Engineer: A histidine, one of a closely spaced pair in a loop, stands out in this site on the ChrR-like cupin domain-containing protein from Pseudomonadota.

The target sequence is: MMTAIDRQHSGSHRIDTTLNDWQETGSPGFWMKPIFKDSQTGVSTALMKIDPGAYTPDHAHDQLEEIYVLDGDFYDAEHSYGPGHYCQRAIGAMHEAGSKGGCTMLLMYRR

The starting nanobody is: QVQLVESGGGLVQPGRSLRLSCAASGYSLSGSIVAWYRQAPGKQRELVASIASKGTTYYADSVKGRFTISRDNGKNTVYLQMNSLKPEDTAVYYCNVFVFFYWGQGTQVTVSS

Structure prediction before any mutation:
Amino acid sequence: MMTAIDRQHSGSHRIDTTLNDWQETGSPGFWMKPIFKDSQTGVSTALMKIDPGAYTPDHAHDQLEEIYVLDGDFYDAEHSYGPGHYCQRAIGAMHEAGSKGGCTMLLMYRR
Amino acid sequence: QVQLVESGGGLVQPGRSLRLSCAASGYSLSGSIVAWYRQAPGKQRELVASIASKGTTYYADSVKGRFTISRDNGKNTVYLQMNSLKPEDTAVYYCNVFVFFYWGQGTQVTVSS
Repeated sequence: MMTAIDRQHSGSHRIDTTLNDWQETGSPGFWMKPIFKDSQTGVSTALMKIDPGAYTPDHAHDQLEEIYVLDGDFYDAEHSYGPGHYCQRAIGAMHEAGSKGGCTMLLMYRR
Repeated sequence: QVQLVESGGGLVQPGRSLRLSCAASGYSLSGSIVAWYRQAPGKQRELVASIASKGTTYYADSVKGRFTISRDNGKNTVYLQMNSLKPEDTAVYYCNVFVFFYWGQGTQVTVSS
């Protein structure tokens, strides 16, 4: 499996993300593996990996953001999140993020 | 529909300048981290520059001092001013928002004598 599922597909789909490479993002040390996208609505799902010591300054998204930690820990200004923890950010909520030891998470953007 | 459209590329001689534009529709760039990337033939796409919501910037070492990223939230647009262009800057340039992974067509920049 190679690329993200596009909204235009029908039926059931399987992706094995272990076969895909991590892609560079606009924040150094933050890497992404696409799973699903819908460019019409901006809805998407991806894996994110944060390298040890990486940090991204305060930012927001024009979408609801949902985060579920798979491995390691990440922090924002208020909390630290470890495996099994969930973070939801309202549209436009400003936040920073970083990881001391590295982190892998499931990242979802909704309307 | 969410779209990011790159423009401003062209063929220029070494030492000249170009200004690239990244205009968004269907998504507000205000508050976002926006980045420029480039991809030369046969190479992986690489991060060139990024700008955070409050103006903090990052530049790859290969472009530091020559390129300037900026934003105009009123026009929902991000720019890349590329000065002192070199042949090794030749690539298709793309913009994207932090955590997007769908890409536009990009804009071609060619620097040759």

How should I read the comparisons?

Analyst: All structures and binding outcomes here come from computation, not measurement. Numbering is sequential along each chain, with no antibody scheme. Each variant is made from the incumbent, the best design so far, and compared with it.

Engineer: What do Y27N in CDR1 and V99L in CDR3 do together?

Analyst: The variant ranks higher and becomes the incumbent. Binder Tyr27 lies against target Asp62 and Gln63 and hydrogen-bonds to the Asp62 backbone, whereas Asn27 only grazes Asp62. Leu99 keeps valine's hydrophobic contacts with target Met48, Leu107 and Tyr109 and also reaches Thr25 and His61. This pairing cannot show which change helps.

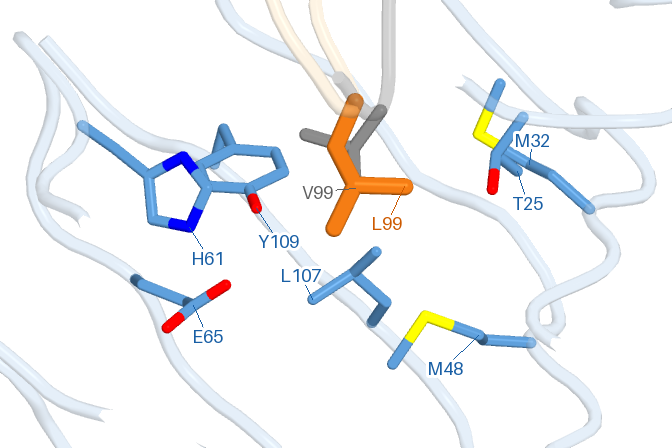
V99L is shown near target Met48, Leu107 and Tyr109, with the old side chain gray, the new one orange and target residues blue. Dashes in these pictures mark polar contacts in a single prediction; the discussion ignores those that don't recur across predictions.

Engineer: What about F98I, next door in CDR3?

Analyst: It ranks far lower. The binder's Phe98 ring rests against target Thr25, Gly26, Ser27, Phe30 and His59, and with isoleucine no reliable binding arrangement emerges. A branched aliphatic side chain probably cannot replace a flat ring beside those aromatic neighbors.

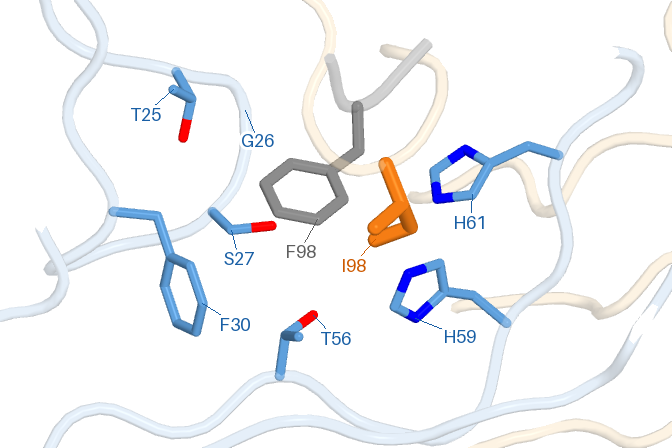
F98I is shown with target Thr25, Phe30 and His59.

Engineer: And a polar residue there, F98T?

Analyst: That is strongly disfavored by the calculation, and the nanobody cannot be placed with confidence. Threonine presumably leaves much of the ring's space empty, with a hydroxyl that does not compensate.

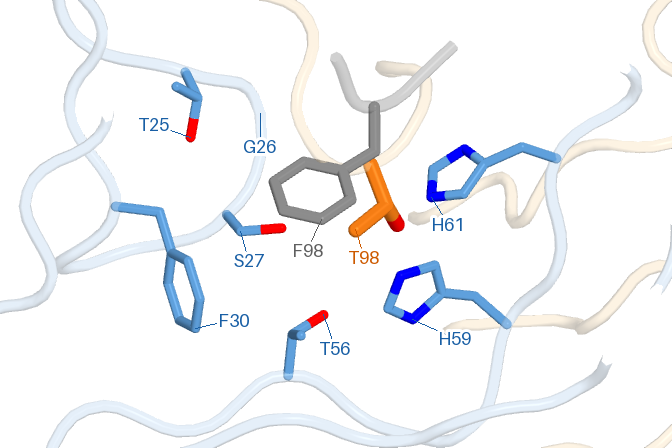
F98T appears beside target Gly26, Ser27, Phe30 and His59.

Engineer: How does F98L fare with L99S?

Analyst: The pair ranks far lower. It removes both the ring beside target His59 and the hydrophobic side chain against target Met48, Leu107 and Tyr109. There is no dependable model of the new contacts, and either loss could be responsible.

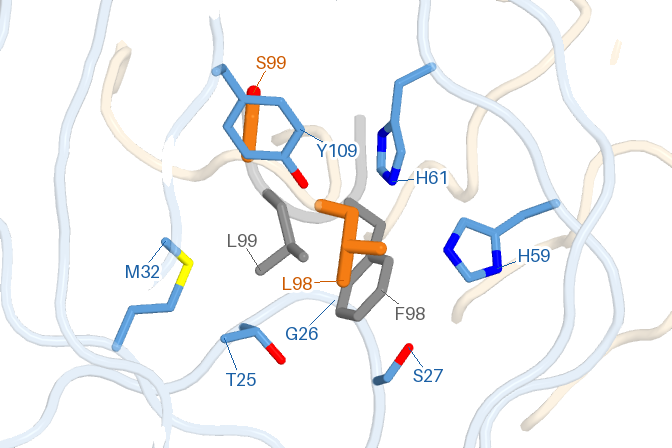
F98L and L99S are shown with target Thr25, His59, His61 and Tyr109.

Engineer: What happens with L99G alone?

Analyst: It gives a much poorer predicted binder, with no trustworthy placement. Glycine has no side chain to cover the target's hydrophobic patch, and it may also loosen the loop that carries binder Phe98.

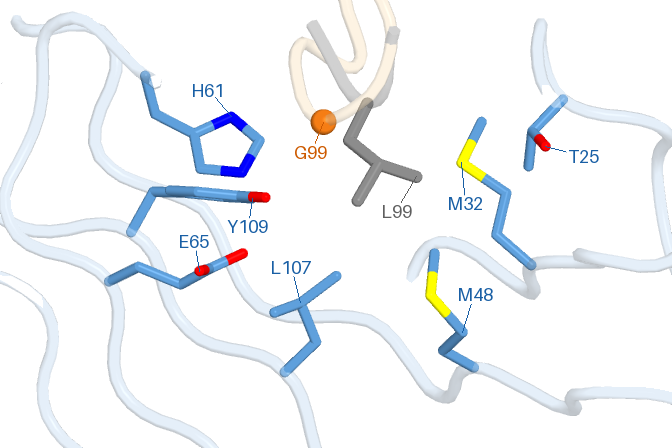
L99G is shown among target Met48, Leu107 and Tyr109.

Engineer: Back in CDR1, what does G31R do?

Analyst: This variant ranks far higher and is the new incumbent. Binder Arg31 keeps glycine's backbone hydrogen bond to target Ala60, adds a hydrogen bond to the backbone of target Gly92, and lies against Gly92 and Met94. The likely benefit is reach: a long side chain with a hydrogen-bonding tip engages more surface while the original bond holds.

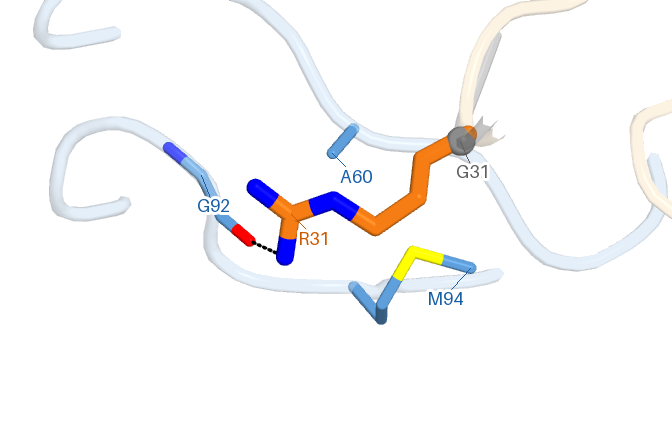
G31R is shown with target Ala60, Gly92 and Met94.

Engineer: With Arg31 in place, what about going back with L99V?

Analyst: It ranks about the same, so Leu99 stays. Valine retains target Leu107 and Tyr109, gives up Thr25, Met48 and His61, and picks up Met32. Binder Phe98 meanwhile trades target Gly26 for Met48. Either aliphatic residue seems adequate, which hints that Y27N drives the earlier gain, although the background now differs.

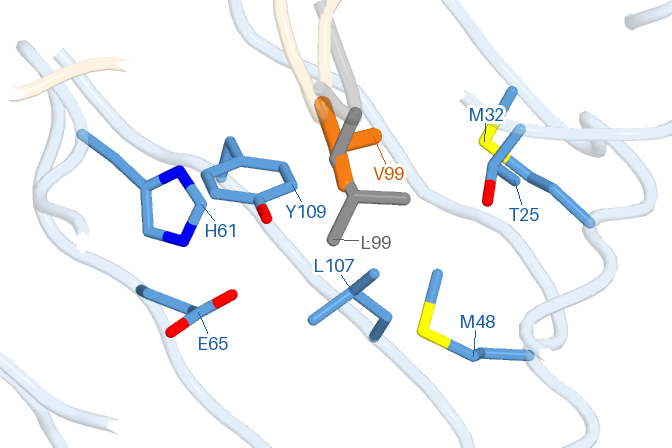
L99V appears near target Met32, Met48, Leu107 and Tyr109.

Engineer: How do F98N and F101W, both in CDR3, compare?

Analyst: Together they are computed to be highly unfavorable, and the complex is left uncertain. Asparagine removes the Phe98 ring. Tryptophan enlarges binder Phe101, which sits against target strand residues including Met32, Pro34, Lys37, Ser44 and Tyr109. The other changes at 98 make asparagine a suspect, without clearing tryptophan.

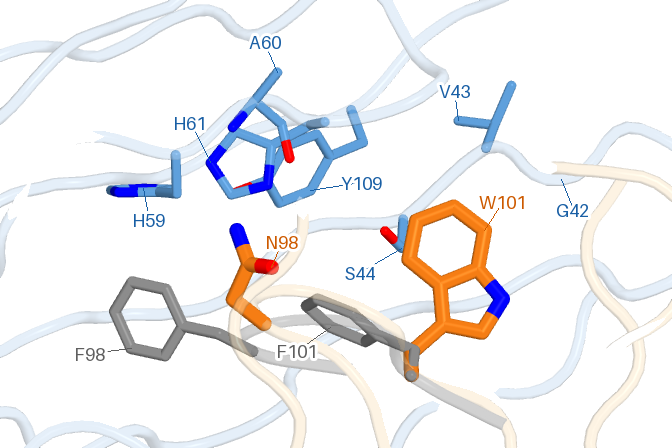
F98N and F101W are laid onto the earlier design's pose, near target Ser44, His59 and Tyr109.

Engineer: What about A35Q in CDR1 with A52N in CDR2?

Analyst: That variant ranks far lower and has no convincing bound structure. In the incumbent, Ala35 just brushes target Gly26 and Ala52 meets target Pro57. Larger polar side chains may lack room, though the two effects cannot be separated.

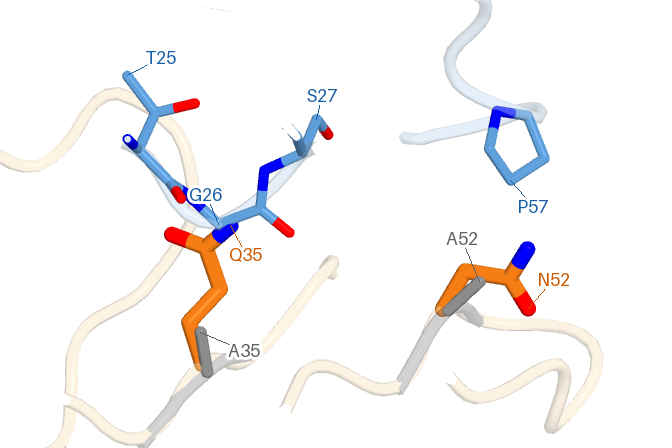
A35Q and A52N are laid onto the earlier design's pose, beside target Gly26 and Pro57.

Engineer: What does F101R do on its own?

Analyst: It is a poorer predicted binder. Arginine keeps contact with target Tyr109 and forms hydrogen bonds to Lys37, Gly42, Ser44 and Gln63, but loses the ring's contacts with Met32 and Pro34. It also brings a positive charge close to target Lys37. Repulsion and lost hydrophobic contact plausibly outweigh the new bonds.

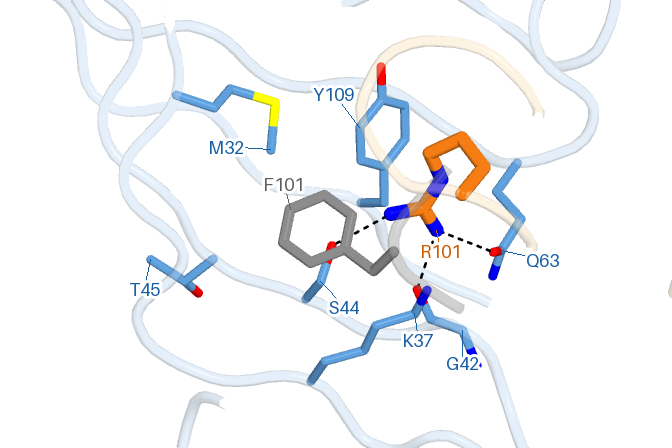
F101R is shown with target Met32, Lys37, Gly42, Ser44 and Gln63.

Engineer: And N27H combined with Y58L in CDR2?

Analyst: The calculation strongly disfavors them. In the current incumbent, Asn27 hydrogen-bonds to target Asp62, and Tyr58 rests on target Pro28, a common pairing of aromatic ring and proline. Either interaction could suffer, but the variant's geometry is too uncertain to say.

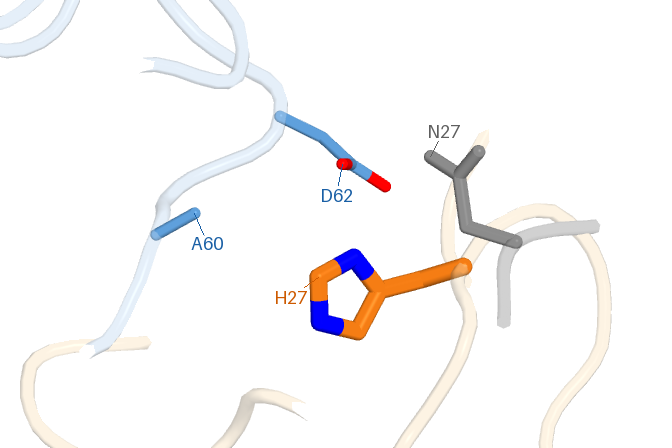
N27H is shown beside target Ala60 and Asp62.

Engineer: How does Y102H in CDR3 come out?

Analyst: It ranks roughly level, and the incumbent keeps Tyr102. Histidine still lies against target Lys37 and Ser39 but lacks tyrosine's hydrogen bonds to the backbone of target Asp38 and Ser39. Ring contact may matter more here than those bonds.

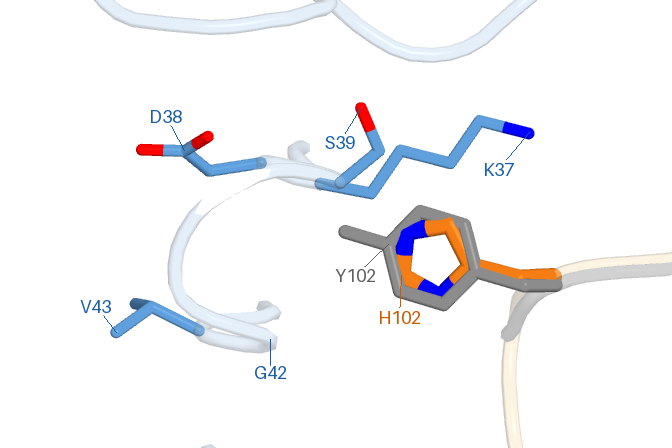
Y102H appears with target Lys37, Asp38 and Ser39.

Engineer: What about N27Y with F101W?

Analyst: This is a much poorer predicted binder. Tyr27 touches target Asp62 without asparagine's hydrogen bond. Trp101 keeps target Met32, Pro34 and Lys37 but loses Ser44, Thr45, Ala46 and Tyr109, while binder Tyr102 loses its contacts with target Lys37 and Asp38. The bulkier ring may unsettle CDR3, but both changes could contribute.

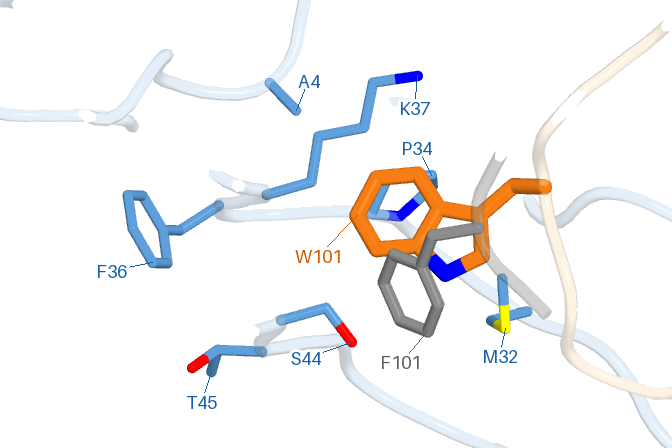
F101W is shown among target Met32, Pro34, Lys37 and Ser44.

Engineer: What is the effect of S32E in CDR1?

Analyst: It ranks lower. Binder Ser32 only skims target Ala60, whereas glutamate puts a negative charge near target Asp62, so repulsion is a likely cause. Binder Phe101 also loses contact with target Tyr109.

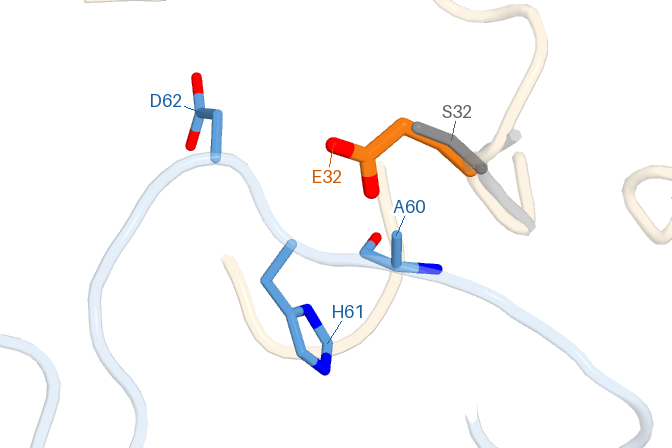
S32E is shown near target Ala60, His61 and Asp62.

Engineer: How do F101L and Y102W fare together?

Analyst: They are favored by the calculation, and both enter the incumbent. Leu101 keeps target Met32, Pro34, Lys37 and Ser44, gives up Thr45, Ala46 and Tyr109, and hydrogen-bonds through its backbone to Lys37. Trp102 retains target Lys37 and Ser39, hydrogen-bonds to Ser39, and extends to Gly42 and Ser44. A smaller residue may make room for a larger neighbor, but neither change is assessed alone.

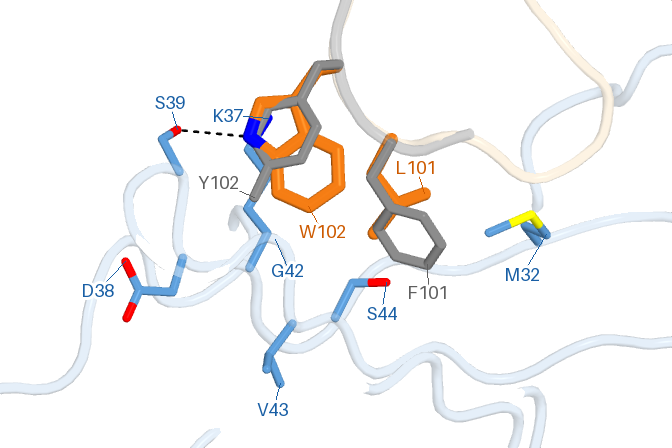
F101L and Y102W are shown with target Met32, Lys37, Ser39, Gly42 and Ser44.

Engineer: What does F98L do by itself on that design?

Analyst: It is computed to be highly unfavorable. Leucine still meets target Ser27 and His59 but loses Thr25, Gly26 and Phe30. Hydrophobicity alone appears insufficient without the ring's breadth, which fits the other replacements here.

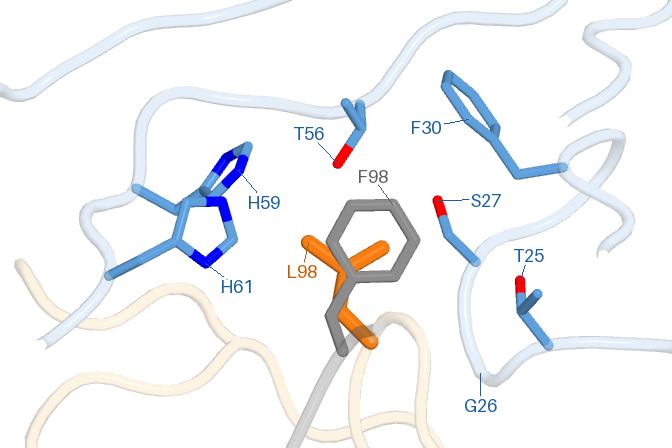
F98L appears among target Thr25, Gly26, Ser27, Phe30 and His59.

Engineer: And S50Q with S53F, in CDR2?

Analyst: The variant ranks far lower. Binder Ser50 and Ser53 hydrogen-bond to the target backbone at Gly26 and Asp58, respectively, and both bonds disappear. Gln50 makes only glancing contact with target Gly26 through Pro28, while Phe53 meets target Met94. Small hydroxyl side chains probably suit this close approach, though each change's share is unknown.

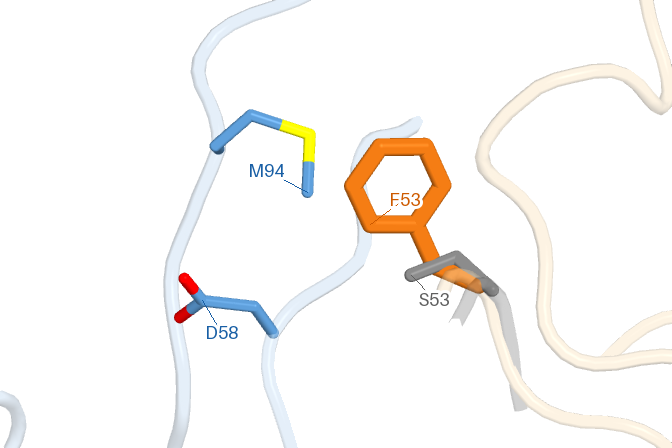
S53F is shown with target Asp58 and Met94.

Engineer: Which design comes out best overall?

Analyst: The one carrying Y27N, G31R, V99L, F101L and Y102W. It ranks far higher than the start, and its interface is predicted with confidence.

Its sequence is: QVQLVESGGGLVQPGRSLRLSCAASGNSLSRSIVAWYRQAPGKQRELVASIASKGTTYYADSVKGRFTISRDNGKNTVYLQMNSLKPEDTAVYYCNVFLFLWWGQGTQVTVSS

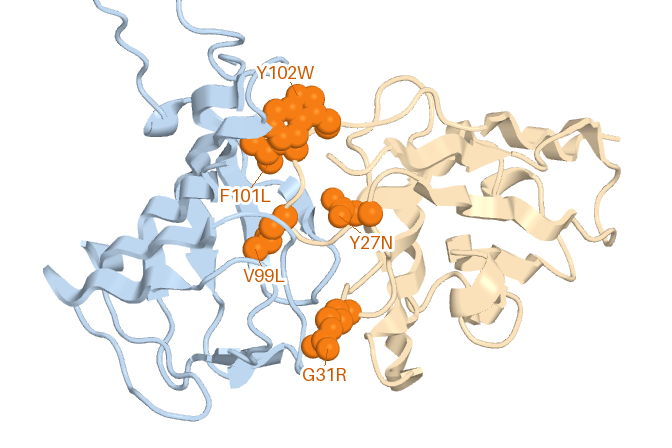
The whole final complex is shown with the target pale blue, the binder pale orange and side chains that differ from the start as orange spheres.

Engineer: So what does this target want from a binder?

Analyst: The predictions favor a hydrophobic CDR3, with Phe98 against target Phe30 and His59, and leucine or valine at 99 over target Leu107 and Tyr109. Binder Leu101 and Trp102 are favored as a pair around target Lys37. In CDR1, the clearest single gain is Arg31 reaching target Gly92 and Met94, with less direct support for Asn27 beside target Asp62. Evidence from paired changes also favors keeping the binder's small Ala35, Ala52, Ser50 and Ser53, and its aromatic Tyr58.

The predictions argue against replacing the ring at binder position 98, stripping the side chain from 99, or bringing like charges near target Lys37 and Asp62. Tryptophan at binder position 101 is also suspect, though it appears only alongside other changes.